Target, Snakin-2: MQVNSNQAASYVPGNNIDCGGACHARCSLSSRPRLCKRACGSCCARCKCVPQGTSGNLDTCPCYATLTTRGGRRKCP
Starting design, a 68-residue binder: QNNFNKEFVKLIASQAKSLRKSYLKKGKLEMARTASRLISAAKNEDKEKFYKYFIKLSDELDEYYGLV

Co-folded model of the target and the binder:
Amino acid sequence: MQVNSNQAASYVPGNNIDCGGACHARCSLSSRPRLCKRACGSCCARCKCVPQGTSGNLDTCPCYATLTTRGGRRKCP
Amino acid sequence: QNNFNKEFVKLIASQAKSLRKSYLKKGKLEMARTASRLISAAKNEDKEKFYKYFIKLSDELDEYYGLV
Repeated sequence: MQVNSNQAASYVPGNNIDCGGACHARCSLSSRPRLCKRACGSCCARCKCVPQGTSGNLDTCPCYATLTTRGGRRKCP
Repeated sequence: QNNFNKEFVKLIASQAKSLRKSYLKKGKLEMARTASRLISAAKNEDKEKFYKYFIKLSDELDEYYGLV
């Protein structure tokens, strides 16, 4: 019997989200992890939500999905 | 509370120190002040002030680069 030890911590929306941990997971495949974590972190601080996985799932965090820079580009990775 | 991630805070504080240096060279004193407050909040492990000034600095960065 094989125990799955790679289970990532679940991120539950709310006032006590760990933005550092959530963004560490979100940015784990980024080619620019320092930039990714800063952008993700600022979005998480505003929205108190980070989509699960390294990409996608934006529908679970509408605030995160909609934040843009002044140039109209998506702010949140 | 337990969601004050020290590794993340250290990363953000490191970036803030670099930004403060750049802002001082450019005479952007208010932005340098925001960076200083963020660095201080990180050192004091003050979660509420850390995220307050982190958001503020992030907005100032977006404004600064959006004018390029």
The structures and the changes in binding described here were all computed by a model; none was measured.

The first step combined N3V, L11M and S58N. N3, in the binder's N-terminal loop, packed on the target's N16 and its side chain hydrogen-bonded to the backbone of I17. L11, in helix 1, lay against R34 and K37, and S58, in helix 3, made only slight contact with S42 and K75. In this model, the three replacements together appeared to leave the binder worse at binding the target, so the starting design remained the current lead. V3 paired backbone to backbone with I17 and touched D18, M11 kept K37 but not R34, and N58 packed on S42. These modest shifts do not single out a cause.

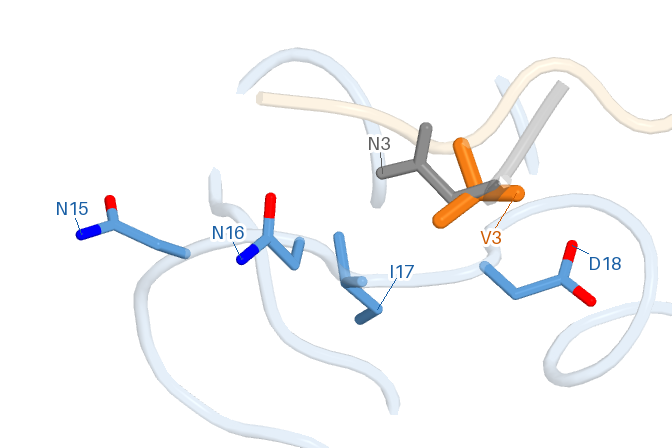
N3V, with the old side chain in gray, the new one in orange and the target's N15, N16, I17 and D18 in blue. Each close-up shows one of several predicted models, with close polar atoms joined by dashes; the text goes by what most predictions agree on, which may be fewer bonds.

The next step again placed N3V in the starting design, now with A13V and L57Y. N3 had the contacts just described; A13 in helix 1 and L57 in helix 3 had no steady ones. Against the target, this set was predicted to make for a worse binder, and the lead did not change. The binder's pose shifted: V3 held nothing steadily, Y57 only grazed R38, and Q15 lost its hydrogen bond to R38, while L61 packed on R38 and D62 formed a salt bridge with it. The shift involved the whole set, so no one replacement can be blamed.

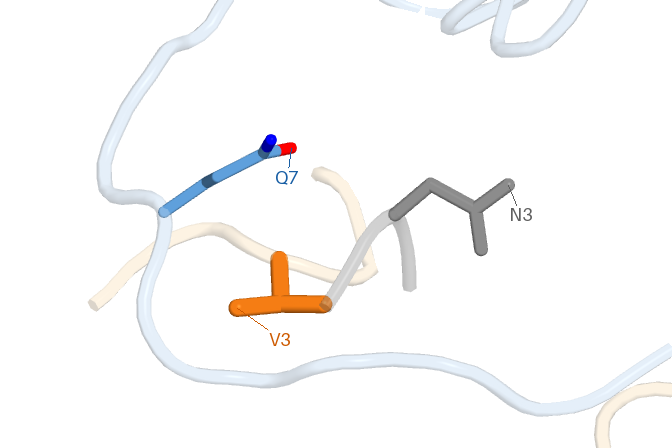
N3V, with the old binder laid onto the new pose and the target's Q7 drawn.

L11M, Q15E and V68Q followed. L11 packed on R34 and K37. Q15, in helix 1, hydrogen-bonded through its side chain to the backbone of R34 and also to R38, on which it packed. V68, at the C-terminal end, had no steady contact. It seems from the prediction that this set, when placed in the current lead, was strongly unfavorable to binding, and it was dropped. M11 kept both contacts, and E15 formed salt bridges with R34 and R38, as an acid near two arginines might. F54 lost its packing on R38, but the contacts do not explain so large a drop.

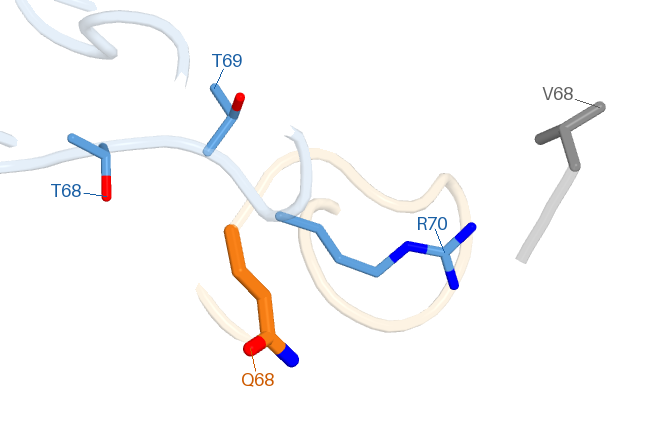
V68Q, with the old binder laid onto the new pose and the target's T68, T69 and R70 drawn.

L11M was then joined by D62N and G66T. L11 had its contacts with R34 and K37; D62, in helix 3, packed on T69 and R70 and its side chain hydrogen-bonded to the backbone of R70; G66, in the C-terminal loop, brushed R70. Predicted affinity after these replacements stood far below that of the current lead, which was kept. The pose shifted. M11 still packed on R34 and K37, N62 kept only its packing on R70, T66 had no steady contact, and S58 gained a hydrogen bond to K75. Losing the negative charge of D62 beside R70 may have contributed.

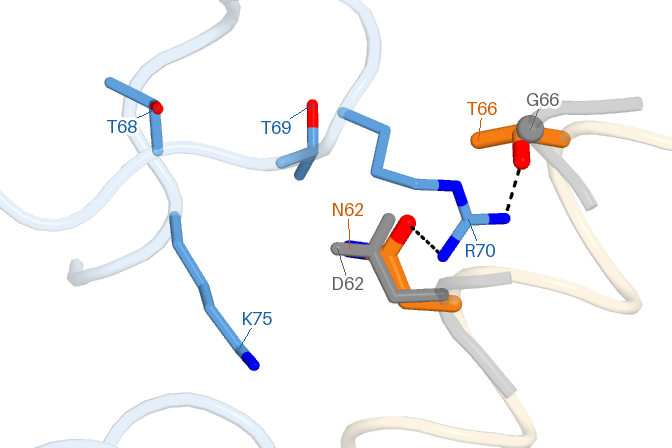
D62N and G66T, near the target's T68, T69, R70 and K75.

The following step made L11E, Q15E and F54A. L11 and Q15 had the contacts with R34, K37 and R38 already described, and F54, in helix 3, packed on R38, G41 and S42. Record for L11E, Q15E and F54A. Predicted outcome: loss of affinity. The lead stood. E11 formed a salt bridge with K37 and E15 one with R38, while F8 gave up G41 for C23 and K37, and I12 also reached K37. A54 hardly met S42; its small side chain probably left much of the phenylalanine's contact unfilled.

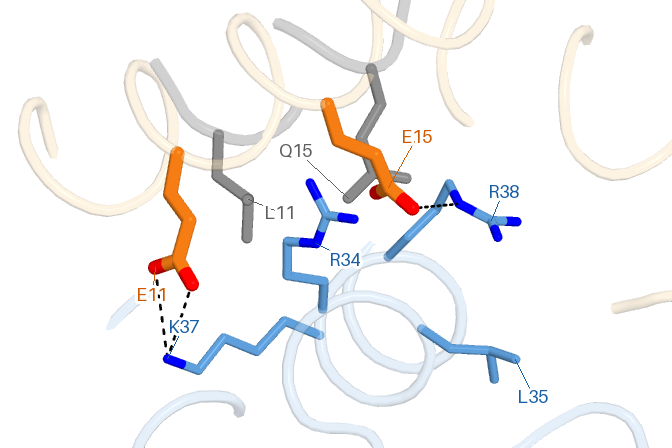
Q15E and L11E, near the target's R34, L35, K37 and R38.

S14Y, F54N and E63W were tried next. S14, in helix 1, lightly touched R34; F54 packed on R38, G41 and S42; E63, in helix 3, lightly touched R70. In terms of binding the target, this set presumably made the binder far inferior to the current lead, again by prediction. The model could not place the variant with confidence, so no new contacts can be described. Exchanging a large nonpolar side chain for a polar one at position 54 may have weakened the packing there.

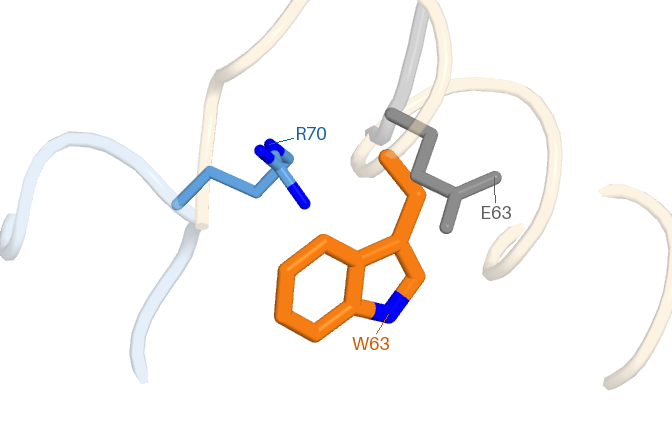
E63W, with the variant laid onto the earlier design's pose and the target's R70 drawn.

Another step changed Q1Y, L61F and E63H. Q1, in the N-terminal loop, L61 and E63, both in helix 3, made only light contact with N16, R38 and R70, respectively. In this model, the set appeared to leave the binder much worse at binding the target, and the lead was retained. None of the three new residues held a steady target contact, and F54 no longer packed on R38. The lost contacts were mostly minor, so the size of the drop remains unexplained.

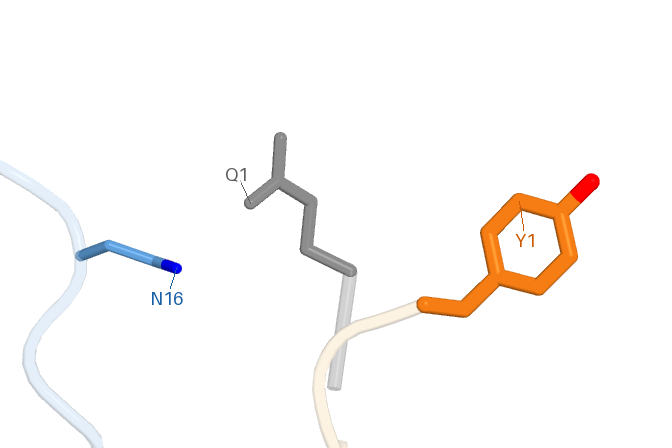
Q1Y, near the target's N16.

F8Q, F54M and E63D came next. F8, in helix 1, packed on G20 and G41; F54 packed on R38, G41 and S42; E63 lightly touched R70. Against the target, the combination was predicted to make for a far worse binder, and it was not carried forward. Its placement was too uncertain to give new contacts. Replacing nonpolar F8 with a polar side chain is one plausible cause, though the three changes were not separated.

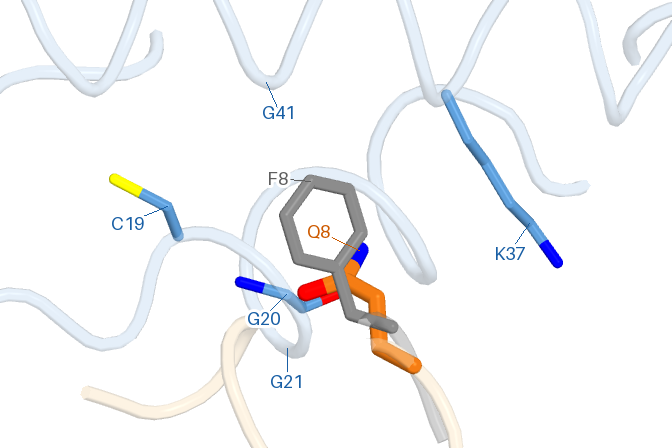
F8Q, with the variant laid onto the earlier design's pose and the target's C19, G20, G21, K37 and G41 drawn.

The next set was N5H, F54K and D62M. N5, in the N-terminal loop, packed on G20; F54 packed on R38, G41 and S42; D62 packed on T69 and R70 and hydrogen-bonded to the backbone of R70. It seems, on the model's prediction, that this set was strongly unfavorable to binding when placed in the current lead, which did not change. No reliable pose emerged. K54 would bring positive charge toward R38, while M62 would remove negative charge near R70; both could plausibly hurt.

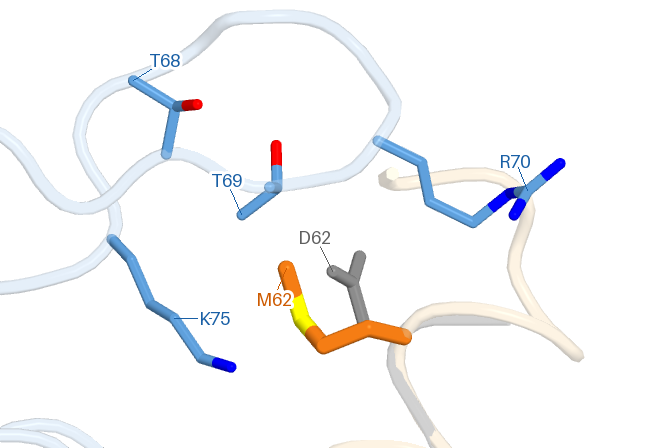
D62M, with the variant laid onto the earlier design's pose and the target's T68, T69, R70 and K75 drawn.

L11I, Q15R and L61A were then combined. L11 packed on R34 and K37, Q15 bonded to the backbone of R34 and to R38, and L61 grazed R38. Predicted affinity after this set stood far below that of the current lead, so the starting design was still the one to build on. The new contacts could not be read with confidence. R15 would add positive charge beside R34 and R38, a likely source of repulsion.

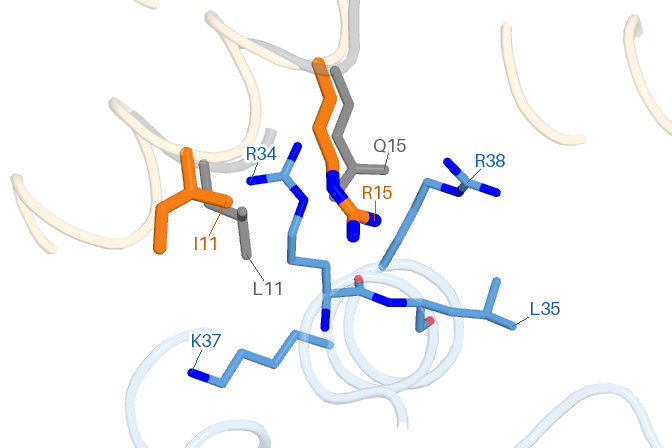
Q15R and L11I, with the variant laid onto the earlier design's pose and the target's R34, L35, K37 and R38 drawn.

N3V returned with S22L and Y23F. N3 packed on N16 and hydrogen-bonded to the backbone of I17; S22 and Y23, in helix 1, had no steady target contact. Record for N3V, S22L and Y23F. Predicted outcome: gain of affinity. This design became the current lead. V3 packed on I17 and D18, and the backbones of Q1 and N2 hydrogen-bonded with that of N15, while L22 and F23 still touched nothing steadily. Nonpolar valine may suit I17, but N3V had also appeared in two weaker sets, so the credit remains shared.

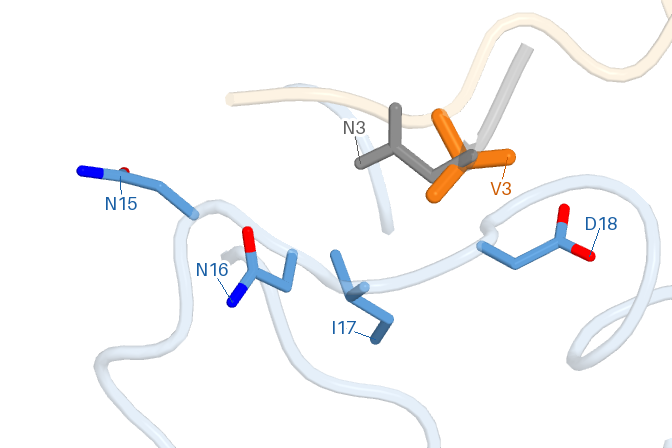
N3V, near the target's N15, N16, I17 and D18.

In the new lead, I12V, S58G and D62V were introduced. I12, in helix 1, packed on R38; S58 lightly touched S42; D62 packed on T69 and R70 and hydrogen-bonded to the backbone of R70. In terms of binding the target, this set presumably made the binder far inferior to the current lead, according to the prediction. The variant had no dependable pose. V62 could supply neither the charge nor the side-chain hydrogen bond of D62, which may be part of the reason.

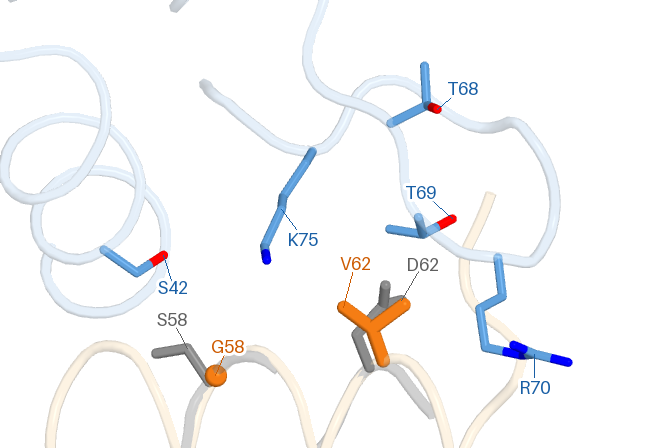
D62V and S58G, with the variant laid onto the earlier design's pose and the target's S42, T68, T69, R70 and K75 drawn.

S14D, Q15D and I55W were next. S14 lightly touched R34; Q15 hydrogen-bonded to the backbone of R34 and to R38 and packed on both residues; I55, in helix 3, packed on A45. In this model, the three replacements appeared to leave the binder much worse at binding the target, and they were set aside. The predicted placement was not trustworthy enough to assign contacts. The much larger tryptophan may have fitted poorly beside A45, but the changes at 14 and 15 could also have mattered.

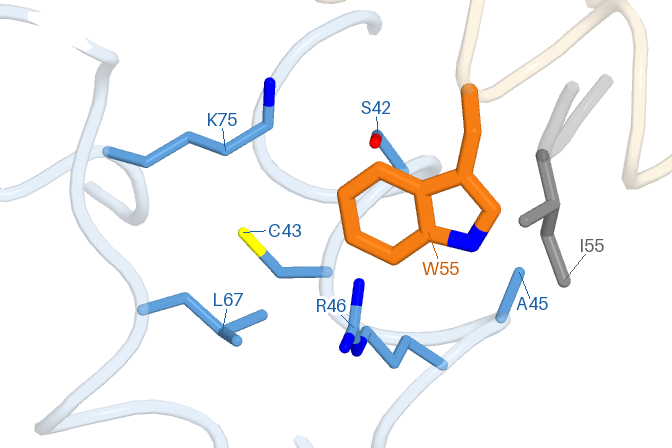
I55W, near the target's S42, C43, A45, R46, L67 and K75.

The step after that made L11M, K47S and F54L. L11 packed on R34 and K37, K47 in helix 3 had no steady contact, and F54 packed on R38, G41 and S42. Against the target, this set was predicted to make for a better binder, and it became the current lead. M11 kept both contacts, S47 had none, and L54 kept G41 and S42 but not R38. Elsewhere, Q1 gained a backbone pairing with I17 while N2 lost its own with N15, Y51 packed on C19, and F8 exchanged G41 for K37. Leucine probably sufficed because it is still nonpolar and fairly large, though the set was not taken apart.

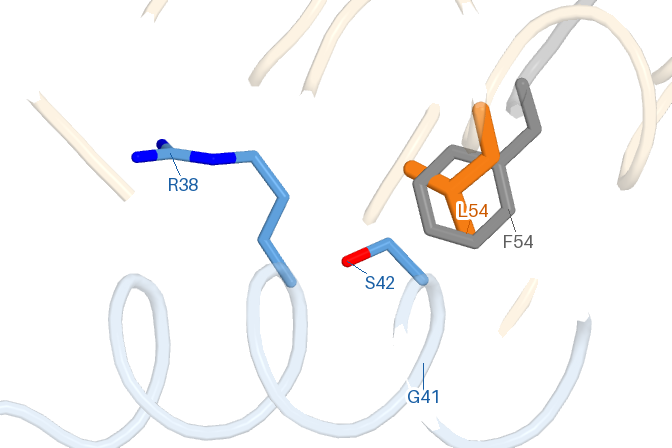
F54L, near the target's R38, G41 and S42.

V3T, N5E and L19V were then placed in this lead. V3 paired backbone to backbone with I17 and packed on D18; N5 hydrogen-bonded to D18 and packed on G20; L19, in helix 1, grazed R38. It seems from the prediction that the set was strongly unfavorable to binding, and the lead held. T3 and V19 had no steady contacts. E5 hydrogen-bonded through its side chain to the backbone of G20 but sat close to D18, where like charges probably repelled. Q1 lost its pairing with I17, S14 its hydrogen bond to R34 and D62 its packing on T69, despite new contacts from F4 to H24 and F8 to G41, and a salt bridge from E63 to R70.

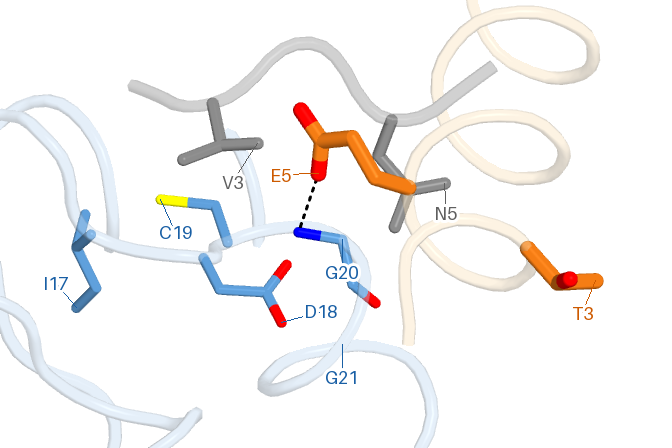
N5E and V3T, near the target's I17, D18, C19, G20 and G21.

Another set comprised F8E, I12T and I55L. F8 packed on G20 and K37, I12 on R38, and I55 on A45 and R46. Predicted affinity after these replacements stood far below that of the current lead, which was kept. No confident contacts could be drawn from the model. Two nonpolar side chains in helix 1 had become polar, which may have cost packing; I55L was a milder change, and its share is unknown.

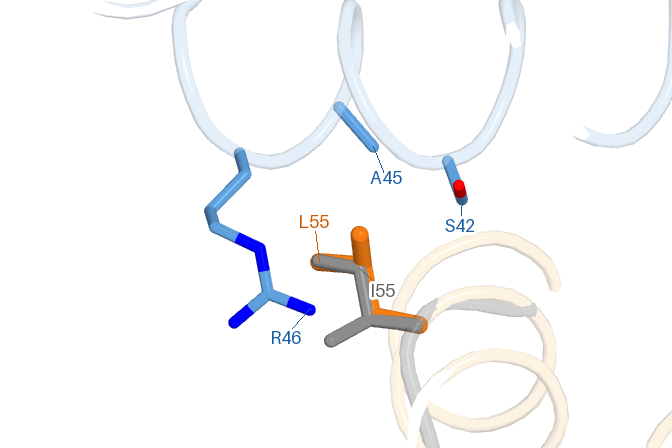
I55L, with the variant laid onto the earlier design's pose and the target's S42, A45 and R46 drawn.

V3A, Y51W and E63A made up the next step. V3 paired with the backbone of I17 and packed on D18; Y51, in helix 3, packed on C19 and A45; E63 lightly touched R70. Record for V3A, Y51W and E63A. Predicted outcome: loss of affinity. The lead was unchanged. W51 kept C19 and A45 and added G41, and the backbone of A63 hydrogen-bonded to R70. However, A3 lost steady contact, Q1 lost its pairing with I17, and N5 lost D18 and G20. Alanine's smaller side chain may have held the loop less well.

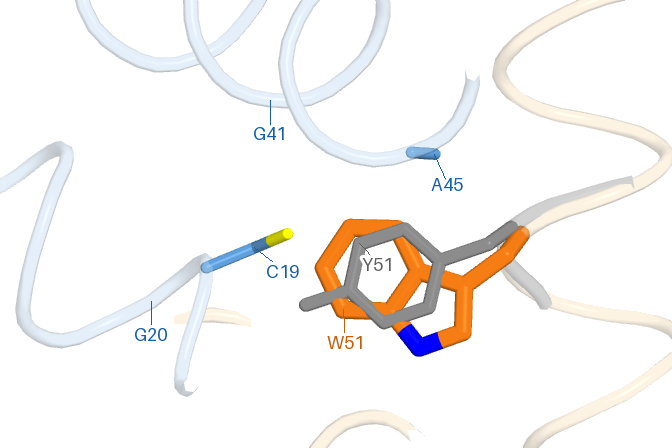
Y51W, near the target's C19, G20, G41 and A45.

The best design overall was therefore the lead carrying N3V, L11M, S22L, Y23F, K47S and F54L, predicted to bind far better than the starting design.
Final design: QNVFNKEFVKMIASQAKSLRKLFLKKGKLEMARTASRLISAAKNEDSEKFYKYLIKLSDELDEYYGLV

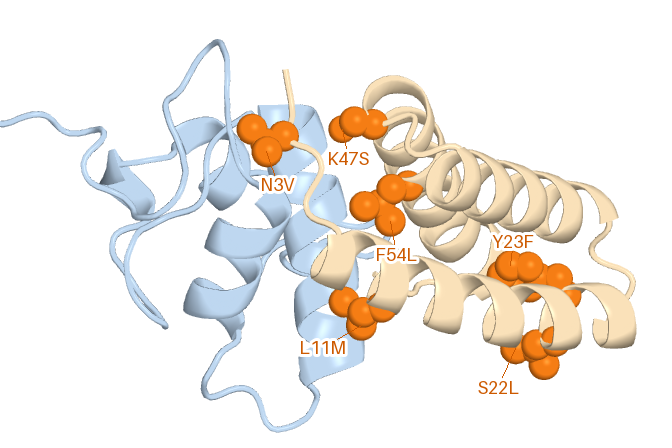
The whole final complex, with the target in pale blue, the binder in pale orange and the side chains that differ from the start as orange spheres.

For this target, the predictions favored a binder with three kinds of contact. Its N-terminal loop paired with the backbones of N15 and I17, with valine at 3 and a neutral, polar asparagine at 5; an acid at 5 sat too near D18. Along helices 1 and 3, nonpolar side chains at 8, 11, 12, 54 and 55, with Y51, covered the ground from C19 and G20 to R46. Position 54 accepted leucine, whereas alanine, asparagine, lysine and methionine there all came in weaker sets. Polar replacements at 8 and 12 also fell in weaker sets.

The third kind was polar or acidic, facing a target surface rich in arginine and lysine. Q15 served R34 and R38, and every set replacing it, with acid or base, was predicted to be worse, even where new salt bridges formed. D59, never varied, bridged R46 and K75, and D62 served R70 and K75; all three sets that changed D62 lost heavily. Added positive charge near these residues is best avoided. Because every step joined three replacements, these lessons concern positions seen in company, not effects proven one by one.